The nanobody covers a helical surface of 7,8-dihydroneopterin aldolase from Moraxellaceae, where glutamates and other polar side chains lie beside a patch of leucine and methionine. Every structure and every effect on binding described here comes from computation, not measurement.

The target sequence is: MDKVLIEGLRVNAVIGVFDWERQIEQPILIDIVMLVDTRAAAVSDDLNDAVNYALASEQITELTQSLQPQLLETLADRLAEMLLNNYPTVESVQVRVKKPLAVKSAQAVGIEIIRERHALLARSGK

The starting nanobody (VHH) is: QVQLQESGGGLVQAGSSLRLACAATGSISSLRYMGWYRQAPGKQRGMVAIIWEGGNGFYADSVKGRFTISRDNAKNTVYLQMNSLKPEDTATYYCHARVREPGSGFGDFSSYWGQGTQVTVSS

Co-folded model of the target and the binder:
């Protein structure tokens, strides 16, 4: 299965459980891998047949800033749900979200999840 | 610049429905994102529902199955259909839009907000 990638997407957003975190924006680093068949786009050379990664990156940024989540787990799960909903040809999405400033001695801390379309459909009852 | 005008708020009994509308005017050619937020007394403003140009909605867990966001691109209007209203849905509801400014860096959006419309749900 082919991969569409978004690597190193930097989003400043409110995230965290502490009161001081709720009052500031922090950098969040986001990496996305979308599993999708790219053959139709390769034949047509038509953006409508491809995953528009520029648009997807805007949607990721907007949702991250809109959600203001407490946990990285919540953010990653919601980003995966959004991408599967907005891009019907994508079969699976891997989401990695990191806080580069959370632990001074680390380059970053974070989580990485994988979500598949059939699991999403089972959760929604479709 | 974009101007947002909300309508449809009011006082209703629990279990009732309301439909909010938000009309966008001005420089709307790059308007790809609209949404509804709400702020209840003693709480922070939070996302209720958002909709992208493609017509897919995304919802806060507290409203899934009860609220539906939709968009009429011909009228540049977003709607929030609110069914099975509960007292905890009482809040000021704000329309929100984001526009990527020409020549700006990635992730640099201008936010536009409506003035808010009050929804009050009594027991």
């Amino acid at each position: 299965m082919d991969k569409v990638l978004i690597e190193g997407l930097r989003v400043n957003a409110v995230i965290g459980v502490f009161d001081w975190e709720r009052q500031i924006e922090q950098p969040i680093l986001i990496d996305i891998v979308m599993l999708v068949d790219t053959r139709a786009a390769a034949v047509s050379d038509d953006l409508n047949d491809a995953v528009n990664y520029a648009l997807a990156s805007e949607q990721i940024t907007e949702l991250t800033q809109s959600l203001q989540p407490q946990l990285l787990e919540t953010l990653a799960d919601r980003l995966a749900e959004m991408l599967l909903n907005n891009y019907p040809t994508v079969e699976s999405v891997q989401v990695r979200v990191k806080k580069p400033l959370a632990v001074k001695s680390a380059q970053a801390v974070g989580i990485e999840i994988i979500r598949e379309r059939h699991a999403l459909l089972a959760r929604s009852g479709k | 610049q974009v101007q947002l005008q909300e309508s449809g708020g009011g006082l209703v009994q629990a279990g009732s429905s309301l439909r909010l509308a938000c009309a966008a005017t001005g420089s709307i050619s790059s308007l790809r994102y609209m949404g509804w937020y709400r702020q209840a007394p003693g709480k922070q403003r939070g996302m209720v529902a958002i909709i992208w140009e493609g017509g897919n909605g995304f919802y806060a867990d507290s409203v899934k199955g009860r609220f539906t966001i939709s968009r009429d691109n011909a009228k540049n209007t977003v709607y929030l259909q609110m069914n099975s209203l509960k007292p905890e849905d009482t809040a000021t509801y704000y329309c929100h839009a984001r526009v990527r400014e020409p020549g700006s860096g990635f992730g640099d959006f201008s936010s536009y907000w409506g003035q808010g419309t009050q929804v009050t749900v009594s027991s």

Residues are numbered sequentially along each chain, not by an antibody scheme. All substitutions are in the binder, and each round is built on and compared with the running best.

## Round 1: N56D/F106Y

What happens when N56D/F106Y adds a negative charge to CDR2 and a hydroxyl to CDR3? The design comes out far behind in the prediction.

Binder N56 hydrogen-bonds to the target's N85 backbone and N86, while binder F106 rests against target L9, S57 and E58. The variant cannot be placed reliably on the target. Aspartate's inability to donate a side-chain hydrogen bond could be responsible, as could the cost of burying a hydroxyl.

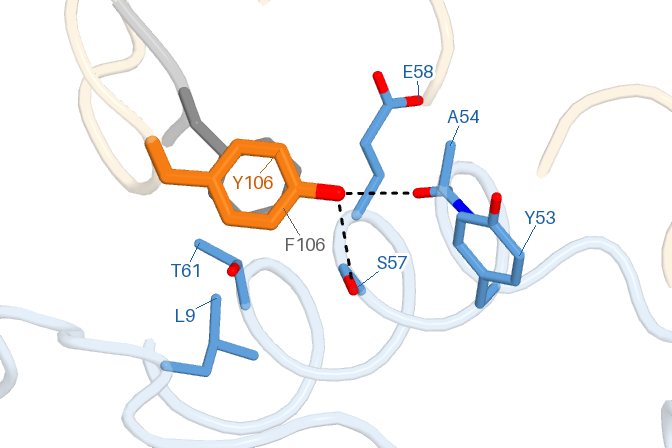
F106Y is shown near target L9, S57 and E58, with the old side chain gray, the new one orange and target residues blue. Dashes in these pictures mark polar contacts in a single prediction; only those that persist from model to model count as bonds in the text.

## Round 2: N56L/F109V

How do two aliphatic side chains, N56L/F109V, fare? They are predicted to destabilize the complex.

Leucine cannot reproduce the hydrogen bonds to target N85 and N86, and valine is much smaller than the CDR3 ring that lies across target E58, T61 and E62. The new arrangement is uncertain, and either loss might matter.

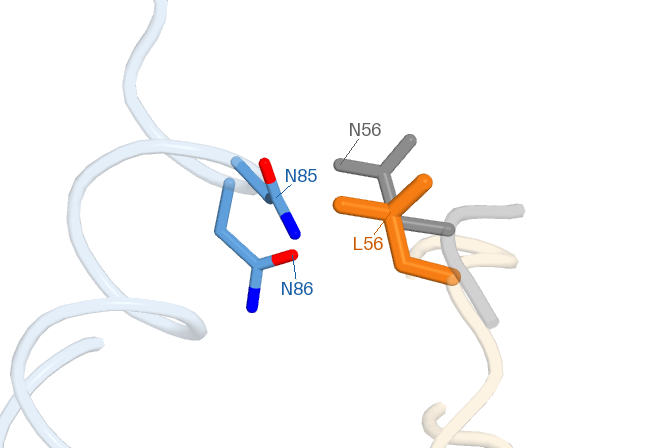
N56L is shown beside target N85 and N86.

## Round 3: R32I

What does R32I, which removes a positive charge from CDR1, do? It is predicted to destabilize the complex greatly.

The arginine only grazes target L55 and E58, and the variant has no dependable modelled position, so direct contacts explain little. Longer-range attraction to the target's glutamates may be what isoleucine gives up.

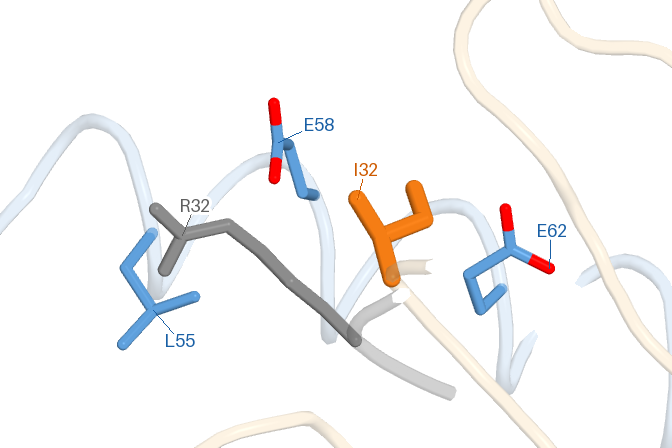
R32I is shown with target L55, E58 and E62.

## Round 4: Y33R

And if Y33R adds a positive charge to CDR1? This variant comes out behind in the prediction.

The tyrosine lies against target E62 and hydrogen-bonds to target S66. Where arginine would settle is unclear, but the result suggests that a nearby glutamate is not enough to make a position suit a positive charge.

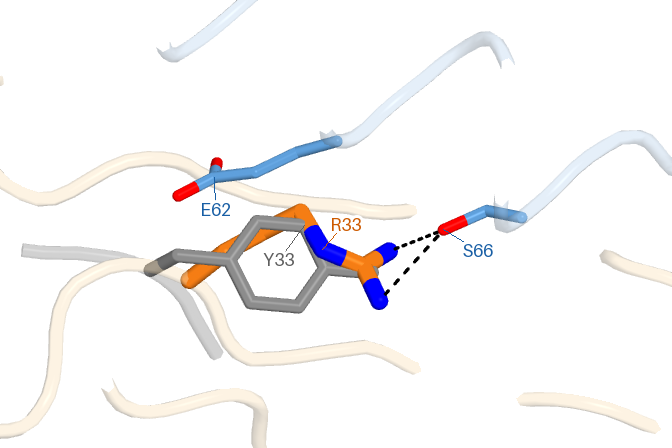
Y33R is shown next to target E62 and S66.

## Round 5: F58Q

How does CDR2 take F58Q, an amide in place of a ring? The prediction puts it far behind.

Binder F58 packs against target L63, R78, E81 and M82. A phenyl ring suits leucine, methionine and the carbon stems of charged residues. Glutamine probably covers this patch poorly, though no trustworthy structure emerges to confirm it.

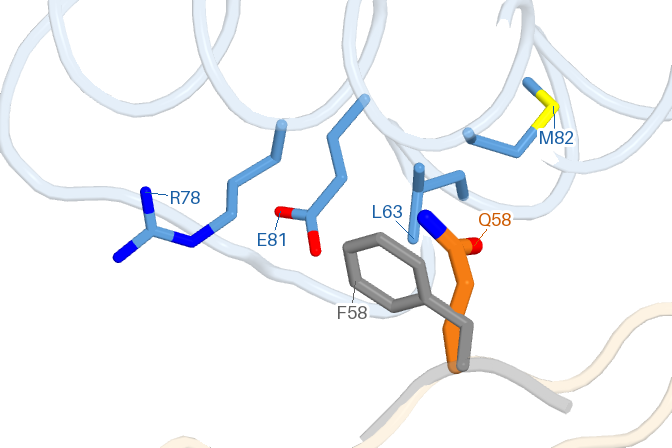
F58Q is laid onto the earlier design's pose among target L63, R78, E81 and M82.

## Round 6: W52L

What follows from W52L, which keeps this CDR2 position hydrophobic? A large destabilization of the complex is predicted.

Tryptophan contacts target Q59 and M82 and hydrogen-bonds to target E62. The variant's placement is unresolved, but leucine has neither the broad face nor the ring NH, so hydrophobicity alone appears insufficient.

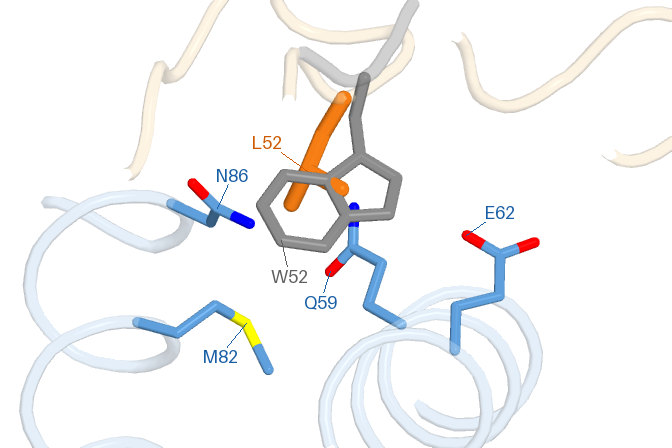
W52L is overlaid on the earlier design's pose, with target Q59, E62 and M82.

## Round 7: N56Q

What if N56Q lengthens the CDR2 amide by one carbon? The design comes out ahead in the prediction and becomes the running best.

Glutamine still leans on target N86, but asparagine's hydrogen bonds to target N85 and N86 are absent from the model. The contacts do not account for the gain.

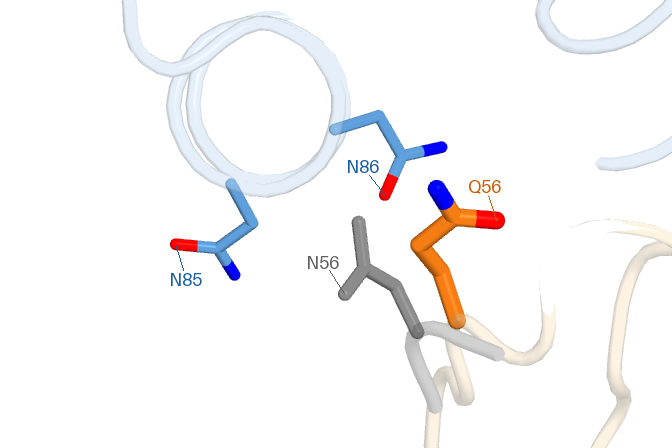
N56Q is shown alongside target N85 and N86.

## Round 8: W52S

With N56Q carried forward, how does the small, polar W52S perform? It falls far behind in the prediction.

In the running best, this CDR2 tryptophan packs against target Q59 and M82 without a hydrogen bond to target E62. The serine variant yields no reliable complex, and lost packing surface is the likely cause.

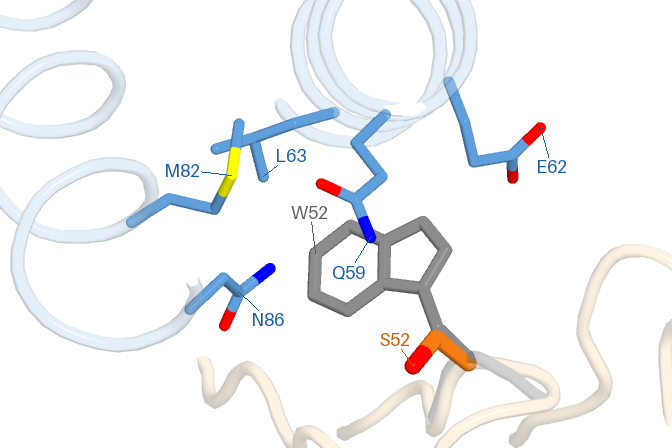
W52S is laid onto the earlier design's pose near target Q59, E62, L63 and M82.

## Round 9: G107L

What comes of giving a CDR3 glycine a side chain through G107L? The substitution is predicted to destabilize the complex severely.

Glycine merely brushes target E58, and leucine's contacts cannot be assigned. Crowding or an altered loop shape is possible, but the contacts leave the reason open.

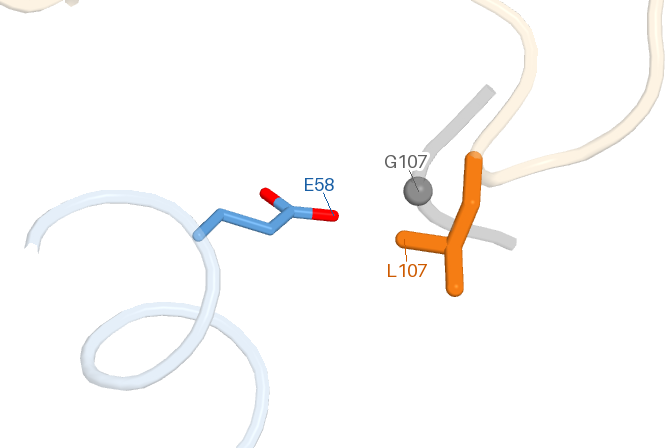
G107L is superimposed on the earlier design's pose beside target E58.

## Round 10: Y33L

Back in CDR1, what does Y33L bring? It comes out far ahead in the prediction and joins N56Q in the running best.

By now the tyrosine only packs against target E62, and leucine does the same. The differences lie elsewhere: binder R32 gains a salt bridge to target E62, and binder F106 loses its packing against target E58. A compact, neutral side chain may give R32 room to reach the glutamate, which neither tyrosine nor a second arginine would offer.

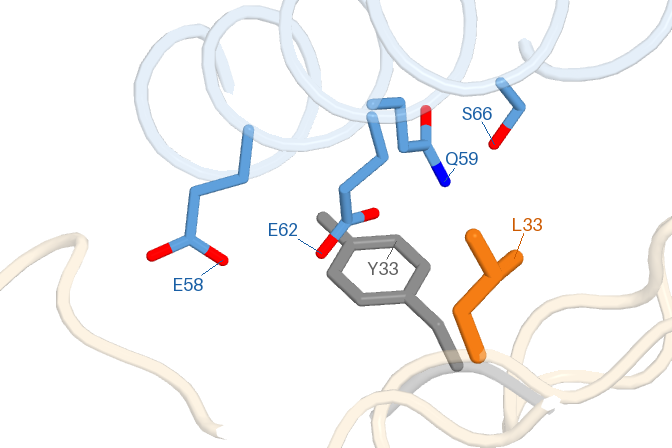
Y33L is shown with target E58, Q59, E62 and S66.

## Round 11: W52Y/F58R

How does W52Y/F58R, with a different ring and a new charge in CDR2, compare? The pair is predicted to destabilize the complex greatly.

Binder W52 and F58 now both touch target L63 and M82, and W52 again hydrogen-bonds to target E62. No clear binding mode emerges for the variant. Shrinking one ring and replacing the other with a charge plausibly disrupts their shared patch, though the effects cannot be separated.

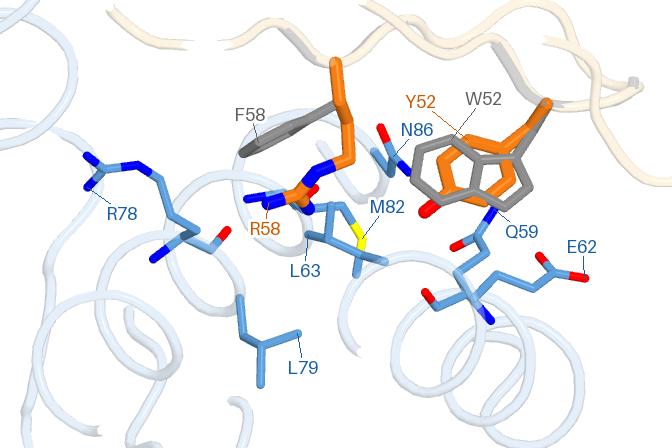
W52Y/F58R is laid onto the earlier design's pose, with target Q59, E62, L63, R78 and M82.

## Round 12: I50Y/F109S

What happens when I50Y/F109S adds bulk to CDR2 and trims CDR3? The design lands far behind in the prediction.

Binder I50 lightly touches target L63 and S66, and binder F109 skims target Q65. Their replacements look more engaged: tyrosine packs against target L63 and serine hydrogen-bonds to target E62. Binder R32 also gains packing against target E58, and binder Y37 and H96 make new contacts with target S66.

However, target E62 loses its salt bridge with binder R32 and its hydrogen bond with binder W52, while binder M47 leaves target S66. The new contacts seem to be worth less than those displaced.

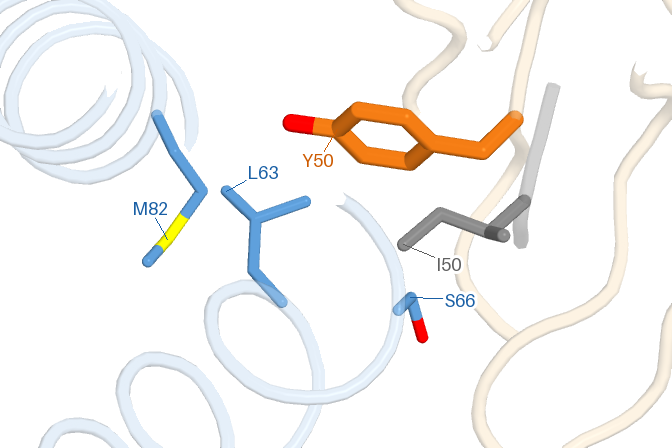
I50Y is shown near target L63, S66 and M82.

## Round 13: I50S/F58Y

Where does I50S/F58Y, placing two hydroxyls in CDR2, leave the design? It ends up far behind in the prediction.

Serine would shrink the side chain near target L63 and S66, and tyrosine would add a polar tip to the ring lying on target L63, R78, E81 and M82. Either could spoil nonpolar packing, but the modelled complex is too uncertain to say.

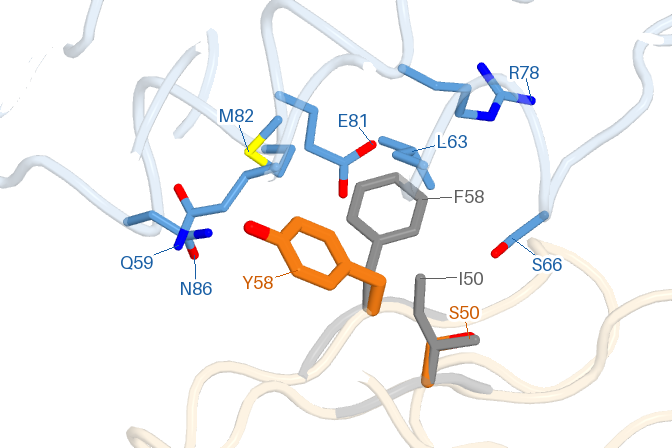
I50S/F58Y is overlaid on the earlier design's pose among target L63, S66, R78, E81 and M82.

## Round 14: R98K/S111N

What do the conservative CDR3 substitutions R98K/S111N do? They are predicted to stabilize the complex, and both are kept.

Binder R98 rests on target E62 and hydrogen-bonds to target Q65. Lysine retains the packing and trades the hydrogen bond for a salt bridge to E62, while binder R100 loses its salt bridge to target E58. Binder position 111 makes no lasting contact before or after. Lysine's new pairing is a plausible explanation, but it is not tested alone.

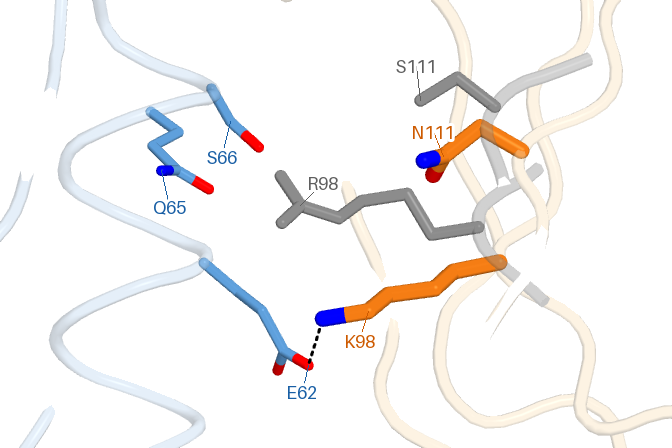
R98K/S111N is shown with target E62, Q65 and S66.

## Round 15: G54N/G107D

How does G54N/G107D, replacing glycines in CDR2 and CDR3, turn out? The prediction places it ahead, and both substitutions enter the running best.

Neither glycine has a persistent target contact at this stage. The asparagine just reaches target L55 and Q59, and the aspartate finds no steady partner. Nearby, binder Q56 gains hydrogen bonds to target Q59 and the backbone of target N86, so the benefit may be indirect, through loop shape. Which substitution supplies it is unknown.

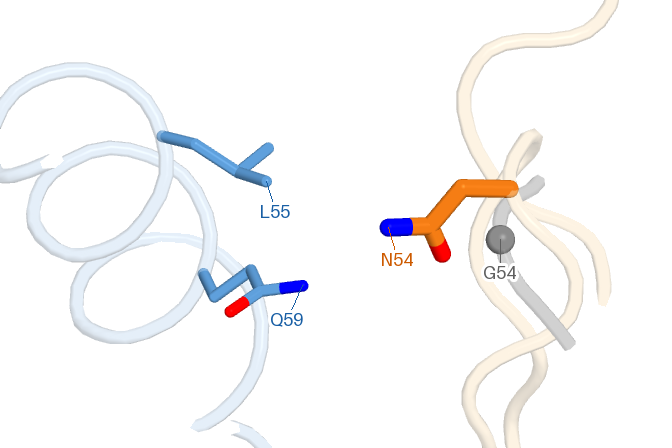
G54N is shown beside target L55 and Q59.

## Round 16: Q56M

What if Q56M puts a nonpolar side chain of similar length into CDR2? The substitution is predicted to destabilize the complex.

Methionine preserves the packing against target N86 but loses the hydrogen bonds to its backbone and to target Q59. In this setting, glutamine's amide seems to contribute more than reach alone.

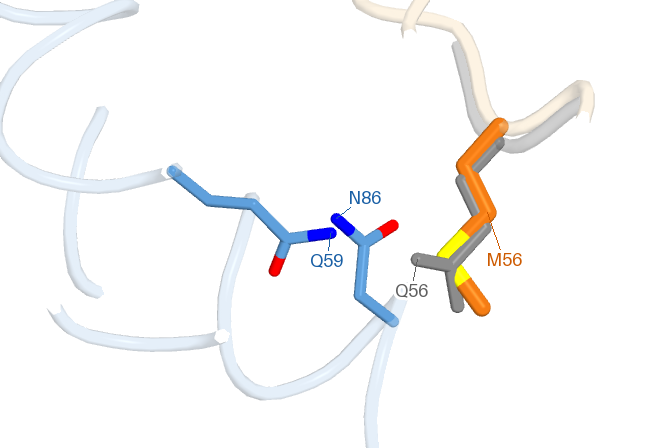
Q56M is shown with target Q59 and N86.

## What the target wants

The best design overall is that of round 15, which carries Y33L/G54N/N56Q/R98K/G107D/S111N and comes out far ahead of the start in the prediction, with a confidently modelled interface.

Its sequence is: QVQLQESGGGLVQAGSSLRLACAATGSISSLRLMGWYRQAPGKQRGMVAIIWENGQGFYADSVKGRFTISRDNAKNTVYLQMNSLKPEDTATYYCHAKVREPGSGFDDFSNYWGQGTQVTVSS

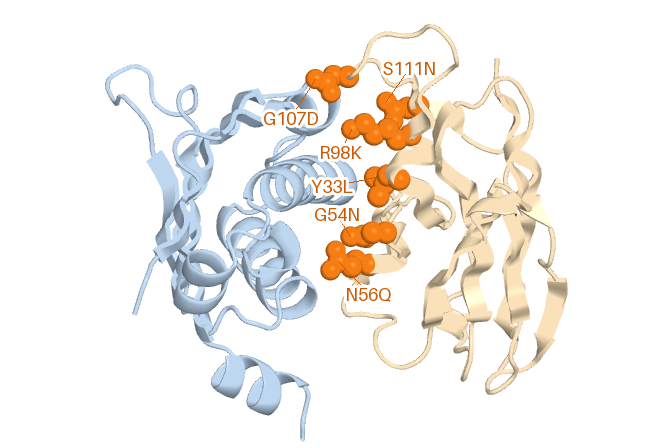
The whole final complex shows the target in pale blue and the binder in pale orange, with side chains that differ from the start as orange spheres.

The predictions favor an aromatic core, binder W52 and F58, over target L63 and M82, with binder I50 alongside. Around target E62, they favor positive charges at binder R32 and K98, a hydrogen bond from W52 and a compact leucine at position 33. In the final model, R32 also pairs with target E58. At binder position 56 they favor glutamine, whose amide reaches target Q59 and N86.

The framework contributes too, although no round tests it. Binder Y37 and M47 cover target S66, binder Q44 hydrogen-bonds to target R22, and binder D61 and K64 form salt bridges with target R78 and E81, respectively.

In the binder, the predictions argue against smaller side chains at 52, polar ones at 58, isoleucine at 32, arginine at 33, methionine at 56 and leucine at 107, where aspartate is tolerated alongside G54N. They also favor preserving the interactions around target E62 over adding contacts at their expense.